# Fitting a nanobody to an SRPBCC domain

The surface this nanobody covers combines helices, short stretches of strand and loops, with aromatic side chains set among polar and charged ones. It belongs to the target, an SRPBCC domain-containing protein from Bacteroidota. All structures and binding effects here are computed by a predictive model, not measured.

Target sequence: MTTNHFTISFLVPQTPQQVFDAINNVPAWWAEDFKGASHQQGDEFEVRFFTDVHYSRHRLEEVIPAKKIVWVVTDSCLNFLQNKNEWTGTKMVFDILDDGGQTRLVFTHLGLTHEIECFNDCSHGWTQFLLHSLKNYITTGKGNPNVLNKEITDKEELIHSCN

Starting nanobody: EVQLVESGGGLVQPGGSLRLSCAASGFDNFFNYFIGWVRRAPGKGEELVARILPVYGPTYYADSVKGRFTISADISKNTAYLQMNSLRVEDTAVYYCARGRSYRRRRSANTIWGQGTLVTVSS

Here is the predicted structure of the unmutated complex.
């Protein structure tokens, strides 16, 4: 038995640089409720999904143009988990490879293993966003990020948070 | 255009079970929204019964149904399910499937509604 981190990959005809640029445009494919910067090594950003369900803060730990991006999770709150900060300290690794005249993206969430509470839910979420949002964004210019809900106020929607 | 097709209602005796289904069709963004059920009993207002976020699976249940009702989703079929066990007379209502963006709010301007499914619990 081996402990495997969640991983998924896909191929696109776009260039490695186009894939790299798309990944870095986080609001276009992952979450519109985005603050910060996500283009250069050392950049930090935070995202919120579904108002109060998911908060995470990330730092771009490694950036190799057209080849590799690594995010480290510096803070997190997944409000549906017993251990709400379970993502903190984990990493998202985007490896961008030439593959037979196409570009292969290999995504790995280091620390997302079958031994932690959110494995099934978080693996499902990553699969949906990577295959049905990021890949679409790369190939057509249209992603399917979690949308920003501007009509929800603090009085109506922020009745609990992790902090 | 997104449409919600509901099924599974009917007449059942107290203590019985029913399973409601809500199938979404149209644009493929089912996993980016909460989906669930709001019910309206005769002479009463709306009550949010249950809601799920299919991507992560977090759920909400009204206190009146906790332990008896289970909401689930099958993203591959764009369908949510409400399993209703140990039904009581007070569960009698029209159950409306709803898709929305809020974890806790019953209704907003962006909510998409089904046409409703009658559930009658009676001896």
């Amino acid at each position: 038995m081996t402990t495997n981190h969640f991983t998924i990959s896909f191929l696109v005809p776009q260039t490695p640089q186009q894939v790299f640029d798309a990944i870095n445009n986080v609001p276009a494919w992952w979450a519109e409720d985005f603050k910060g910067a996500s283009h250069q090594q050392g950049d930090e950003f935070e995202v919120r999904f579904f108002t109060d369900v998911h908060y995470s803060r990330h730092r771009l730990e490694e950036v190799i143009p057209a080849k590799k991006i690594v995010w480290v999770v510096t803070d997190s709150c997944l409000n549906f988990l017993q251990n709400k900060n379970e993502w903190t300290g984990t990493k998202m690794v985007f490896d961008i490879l030439d593959d037979g005249g196409q570009t292969r993206l290999v995504f790995t969430h280091l620390g997302l293993t079958h031994e932690i509470e959110c494995f099934n839910d978080c693996s499902h979420g990553w699969t949906q966003f990577l295959l049905h949002s990021l890949k679409n964004y790369i190939t057509t210019g249209k992603g399917n990020p979690n949308v920003l809900n501007k009509e929800i106020t603090d009085k109506e929607e922020l009745i609990h948070s992790c902090n | 255009e997104v449409q919600l097709v509901e099924s599974g209602g009917g007449l059942v005796q107290p203590g019985g079970s029913l399973r409601l289904s809500c199938a979404a069709s149209g644009f493929d963004n089912f996993f980016n929204y909460f989906i669930g059920w709001v019910r309206r009993a005769p002479g009463k207002g709306e009550e949010l019964v249950a809601r799920i976020l299919p991507v992560y699976g977090p759920t909400y249940y009204a206190d009146s149904v906790k332990g008896r009702f289970t909401i689930s989703a099958d993203i591959s079929k764009n369908t949510a399910y409400l399993q209703m066990n140990s039904l009581r007379v007070e569960d009698t209502a029209v159950y409306y499937c709803a898709r929305g963006r809020s974890y806790r709010r019953r209704r907003s301007a962006n909510t998409i509604w089904g046409q409703g499914t009658l559930v009658t619990v009676s001896s």

Numbering runs sequentially along each chain. Every replacement is in one of the binder's loops, CDR1, CDR2 or CDR3, and each design is built from and compared with the running best.

## CDR1 and CDR3

Problem: What do D28S and F34Y in CDR1 do together with Y103T in CDR3?

Solution: They are predicted to impair binding, so the start remains the running best. Neither nanobody can be placed reliably on the target, leaving no contacts to explain the result.

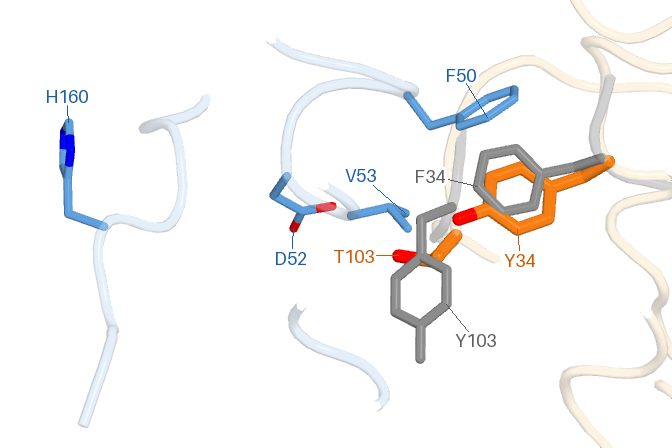
Y103T and F34Y near target F50, D52 and V53, with old side chains gray, new ones orange and target residues blue. Dashes in these pictures mark polar contacts in a single prediction; the discussion ignores those that don't recur across predictions.

## Around CDR2

Problem: How does Y56I in CDR2 fare alongside R105N in CDR3?

Solution: The pair is predicted to be neutral and is not kept. I56 rests against target F80 and G125, while N105 finds no lasting partner. The starting placement is too uncertain for a comparison of contacts.

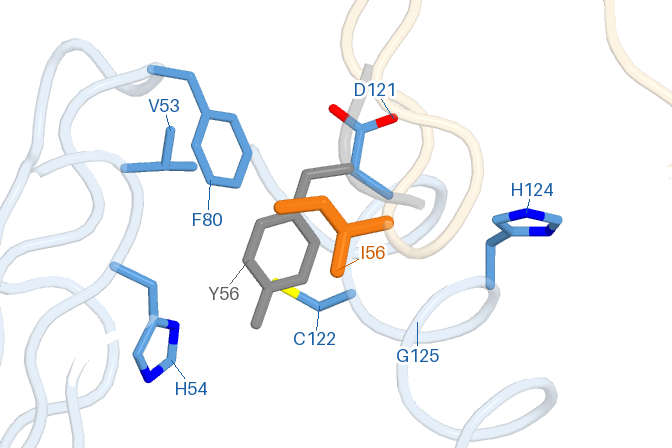
Y56I among target V53, H54, F80 and G125.

Problem: What happens when Y56A trims this side chain to a methyl group?

Solution: Predicted affinity is about the same, and the start stays. With both placements uncertain, this says little about what the ring contributes.

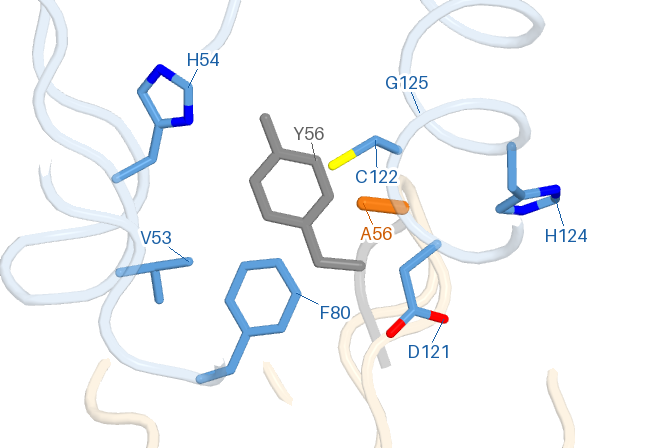
Y56A near target V53, H54, F80 and G125.

Problem: What follows from P58I, further along CDR2?

Solution: Predicted affinity is higher, making this the running best. The nanobody now has a credible position, with I58 against target F80 and D121. Isoleucine may offer the phenyl ring a better nonpolar surface, and removing proline may also free the loop's backbone.

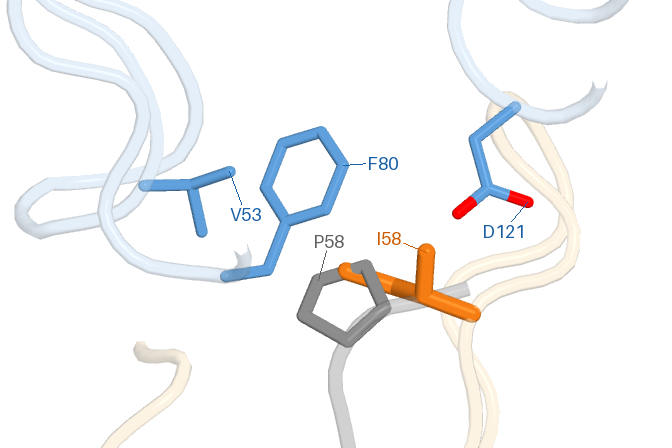
P58I beside target V53, F80 and D121.

Problem: With I58 in place, how does Y56W perform?

Solution: It scores far above the running best and is carried forward. Tyrosine touches target F50, V53 and G125 and hydrogen-bonds to H54. Tryptophan gives up that bond but lies against target F49, F50, V53, H54 and F80, suggesting that its larger ring better fills this mostly aromatic patch. Elsewhere, binder D28 gains a salt bridge to target K142 and binder N110 a hydrogen bond to target E151, while binder R101 loses contact with target T51 and N149.

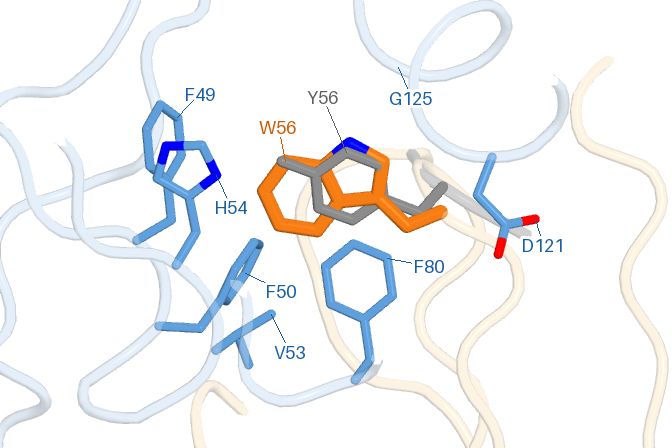
Y56W among target F49, F50, V53, H54 and F80.

## The target's later helices and loops

Problem: What is the effect of N29D and F31W in CDR1?

Solution: They are predicted to improve binding, and both join the running best. Position 29 touches target N144 either way. W31 retains the phenylalanine's contacts with target Q128 and F129 and trades N144 for H132. Binder R105 gains a salt bridge to target E156, though hydrogen bonds to target H124, N146 and E151 disappear. Broader coverage of the helix may help, but neither replacement is tested alone.

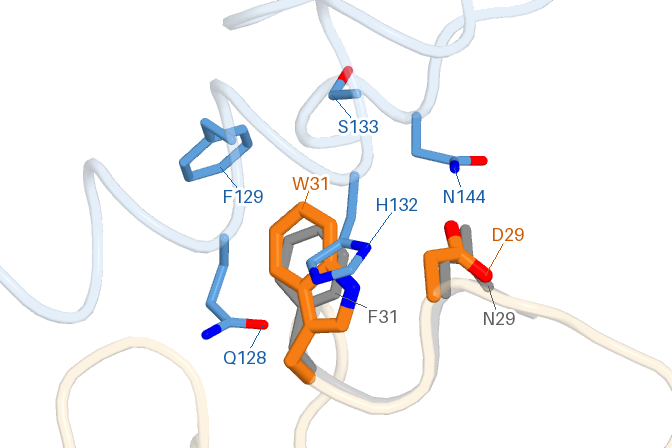
F31W and N29D near target Q128, F129, H132 and N144.

Problem: How does CDR3 respond to Y103R, S108T and A109P?

Solution: The design scores level with the running best, which stays. Position 103 exchanges packing against target I159 for a salt bridge to target D52. Positions 108 and 109 lose their hydrogen bonds to target E151, although P109 still touches it. The gains and losses may cancel.

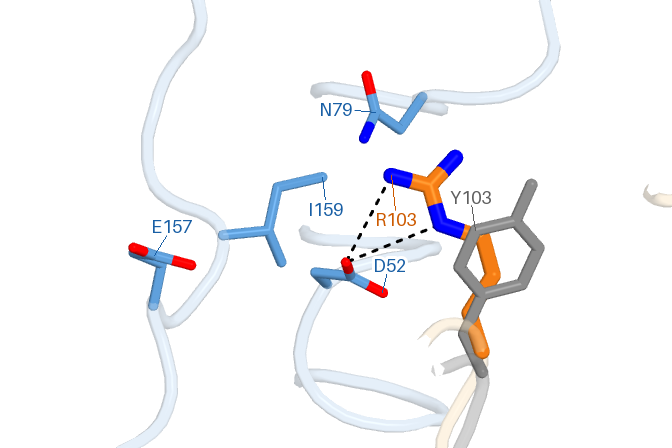
Y103R with target D52, N79, E157 and I159.

Problem: What comes of N32D and F34V in CDR1?

Solution: Predicted affinity is much lower, and both are discarded. In the running best, N32 touches target F129 and hydrogen-bonds to the backbone of N144 and P145, while binder F34 meets target F50. The new design has no dependable placement. Aspartate lacks asparagine's hydrogen-bond donor and valine lacks phenylalanine's reach, so either could be responsible.

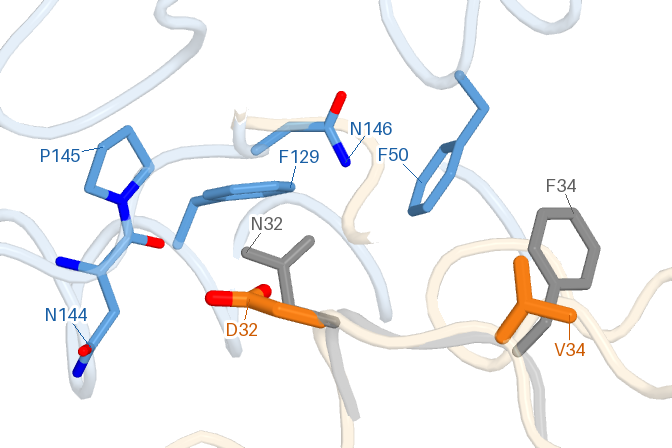
N32D and F34V, overlaid on the earlier design's pose, near target F50, F129, N144 and P145.

Problem: Where do R105Y and S108N in CDR3 leave the design?

Solution: By the model, it is about as likely to bind, so neither is kept. R105's packing against target I152 and salt bridge to E156 vanish, as do the hydrogen bonds from binder 108 and 109 to target E151. These contacts may be worth little, or a regained bond from binder V55's backbone to target H124 may compensate.

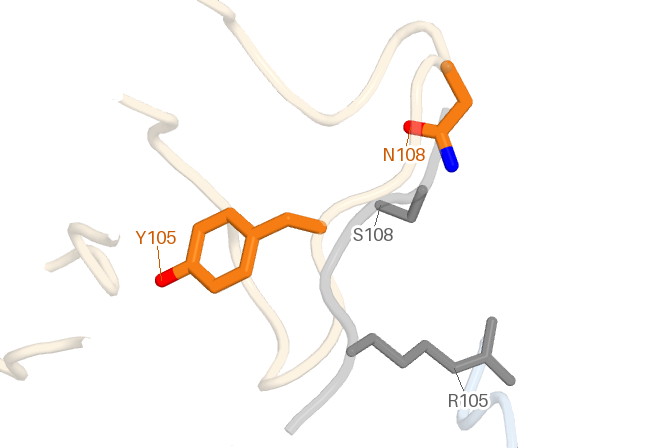
R105Y and S108N, with the old binder overlaid on the new pose and no target residue near enough to draw.

Problem: What does G57N in CDR2 do with S102H and R106V in CDR3?

Solution: The combination is predicted to be beneficial and becomes the running best. Where serine only grazes the target, H102 hydrogen-bonds to target E151 and E157 and rests against the latter. Binder N57 brushes target D121, and position 106 has no steady partner before or after. Binder V55 regains its bond to target H124, while binder R105 loses its salt bridge. Histidine's reach toward the glutamates is a plausible cause, but its share is not isolated.

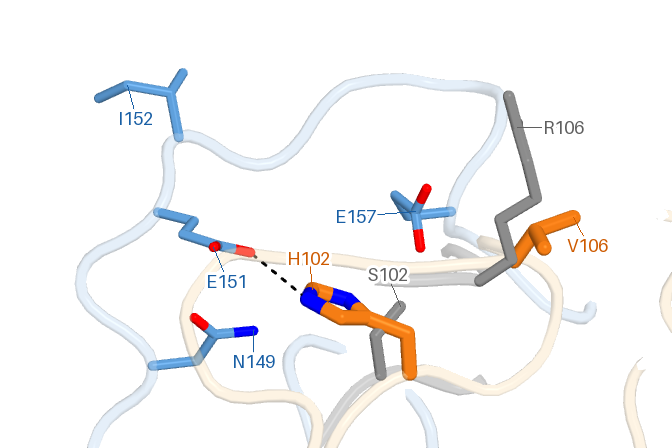
S102H and R106V with target N149, E151, I152 and E157.

Problem: What does Y103R do alone, now that H102 is its neighbor?

Solution: It is predicted to be neutral, and tyrosine stays. Contact with target I159 again gives way to a salt bridge with D52. Binder R105 also pairs with target E157, while binder H102 loses its bond to target E151. New salt bridges need not bring a net gain, perhaps because charges must shed water to form them.

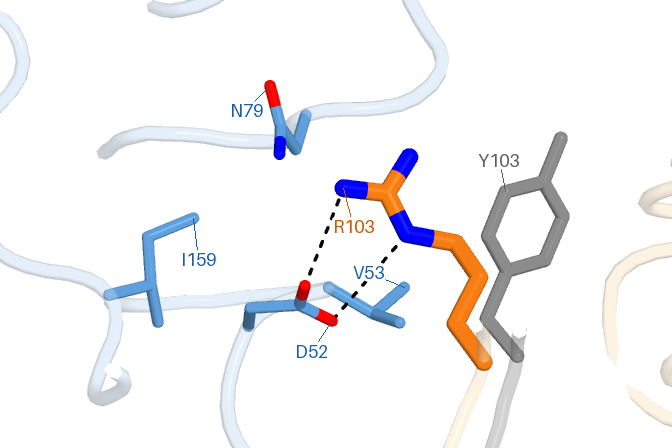
Y103R near target D52, V53, N79 and I159.

Problem: How does R105M, which removes a charge from CDR3, compare?

Solution: Predicted affinity hardly moves, and arginine stays. R105 leans on target E157, whereas methionine makes no lasting contact. Binder H102 loses its bond to target E151, and binder V55 picks up target F50. Position 105 appears to contribute little.

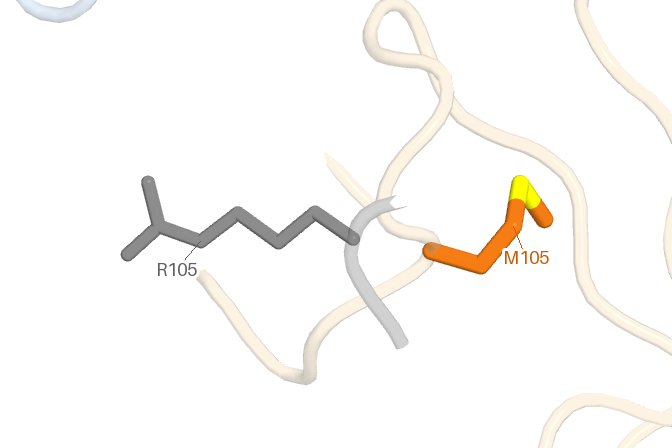
R105M, with the old binder superimposed on the new pose and no target residue within drawing range.

## Across the binding face

Problem: What results from W31Y, N32F and F34G in CDR1?

Solution: The design scores far below the running best and is dropped. Y31 touches and hydrogen-bonds to target Q128 but lacks tryptophan's contacts with F129, H132 and N144. Binder F32 touches target N144 without asparagine's hydrogen bonds, and binder G34 scarcely reaches target F50. The nanobody shifts, losing the salt bridge to target K142 and the backbone bond to target G125. Any of the replacements could contribute.

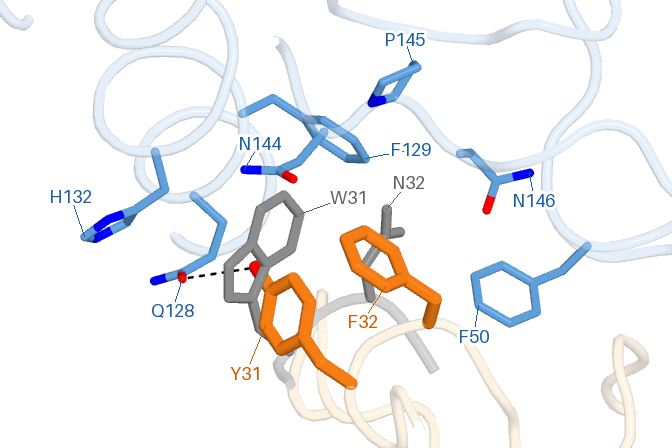
W31Y and N32F near target Q128, F129, H132, N144 and P145.

Problem: How do N32Y, V55L and Y103L, one in each CDR, act together?

Solution: They are predicted to be strongly deleterious, and none is kept. Y32 touches target F50 and hydrogen-bonds to N144, but the bond to P145 is gone. Binder L55 adds contact with target F50 yet loses the backbone bond to G125, and binder L103 does not hold target I159. Contacts with target K142 and H132 also disappear. Extra bulk at binder 32 and 55 may push the loops out of alignment.

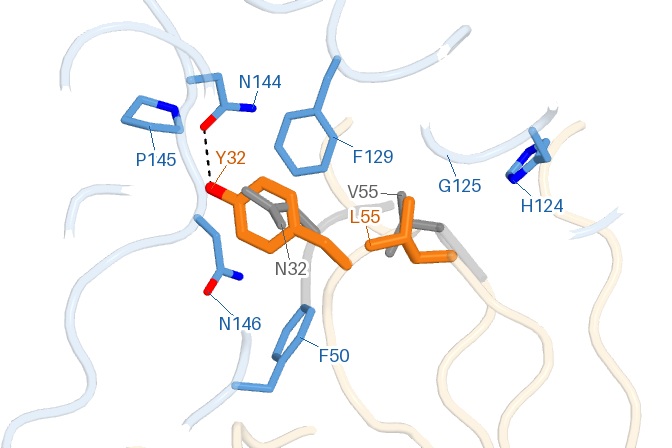
V55L and N32Y among target F50, H124, G125, F129 and N144.

Problem: What if N57G restores the CDR2 glycine while S108H changes CDR3?

Solution: By the model, this design is less likely to bind, so the running best stands. H108 meets target E151 more fully than serine does, but the light touch on target D121 is lost. So are the hydrogen bonds from binder V55 to target G125 and from binder H102 to target E151. These losses may outweigh the added packing.

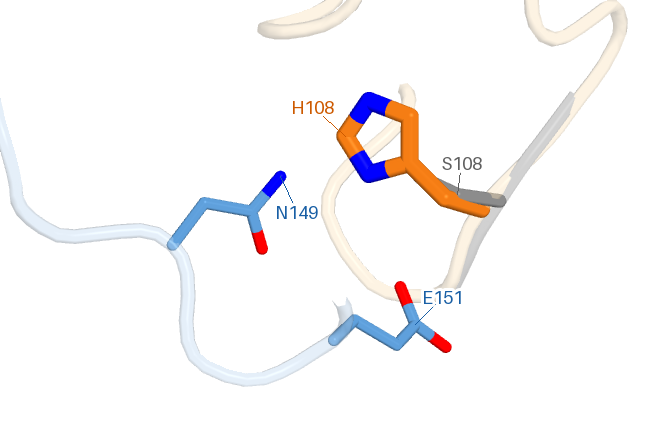
S108H beside target N149 and E151.

Problem: What do D28S and Y33P in CDR1 do with A109L in CDR3?

Solution: They are predicted to impair binding severely and are discarded. S28 loses the salt bridge to target K142, and binder L109 loses alanine's faint contact with target E151. Binder Y33 has no steady target partner, and P33 only skims target F50. The missing charge may matter, as may proline distorting the backbone between binder N32 and F34.

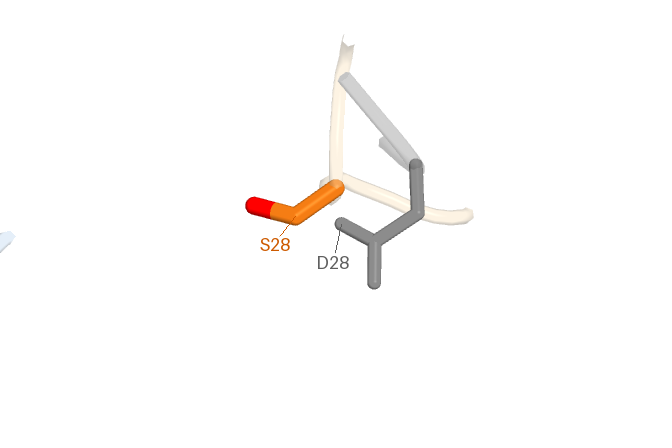
D28S, with the old binder overlaid on the new pose and no target residue close enough to show.

## What this target wants

The overall best design carries N29D, F31W, Y56W, G57N, P58I, S102H and R106V. It scores far above the start, and its interface is predicted with confidence.

Final sequence: EVQLVESGGGLVQPGGSLRLSCAASGFDDFWNYFIGWVRRAPGKGEELVARILPVWNITYYADSVKGRFTISADISKNTAYLQMNSLRVEDTAVYYCARGRHYRRVRSANTIWGQGTLVTVSS

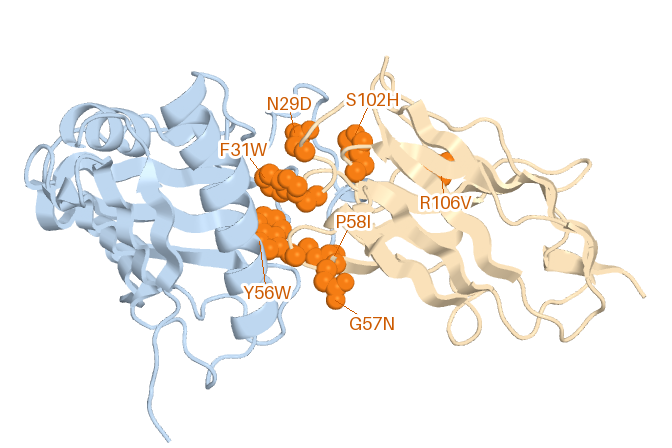
The whole final complex, with the target pale blue, the binder pale orange and side chains that differ from the start as orange spheres.

The predictions most clearly favor tryptophan at binder 56, against target F49, F50, V53, H54 and F80, and isoleucine at binder 58, beside target F80. Each is supported by a single replacement. Nearby, the backbone of binder P54 and V55 bonds to the target helix at H124 and G125.

Evidence for the other loops comes mostly from grouped replacements. In CDR1 it favors an acidic residue at 28 facing target K142, tryptophan at 31 along the helix, a small amide at 32 for the backbone of target N144 and P145, and phenylalanine at 34 against target F50. In CDR3 it favors histidine at 102 near target E151 and E157, while 103 accepts arginine and 105 tolerates varied side chains.

The predictions argue against combinations that put charge or bulk at binder 32, shrink 34, enlarge 55, or remove the charge at 28 while placing proline at 33.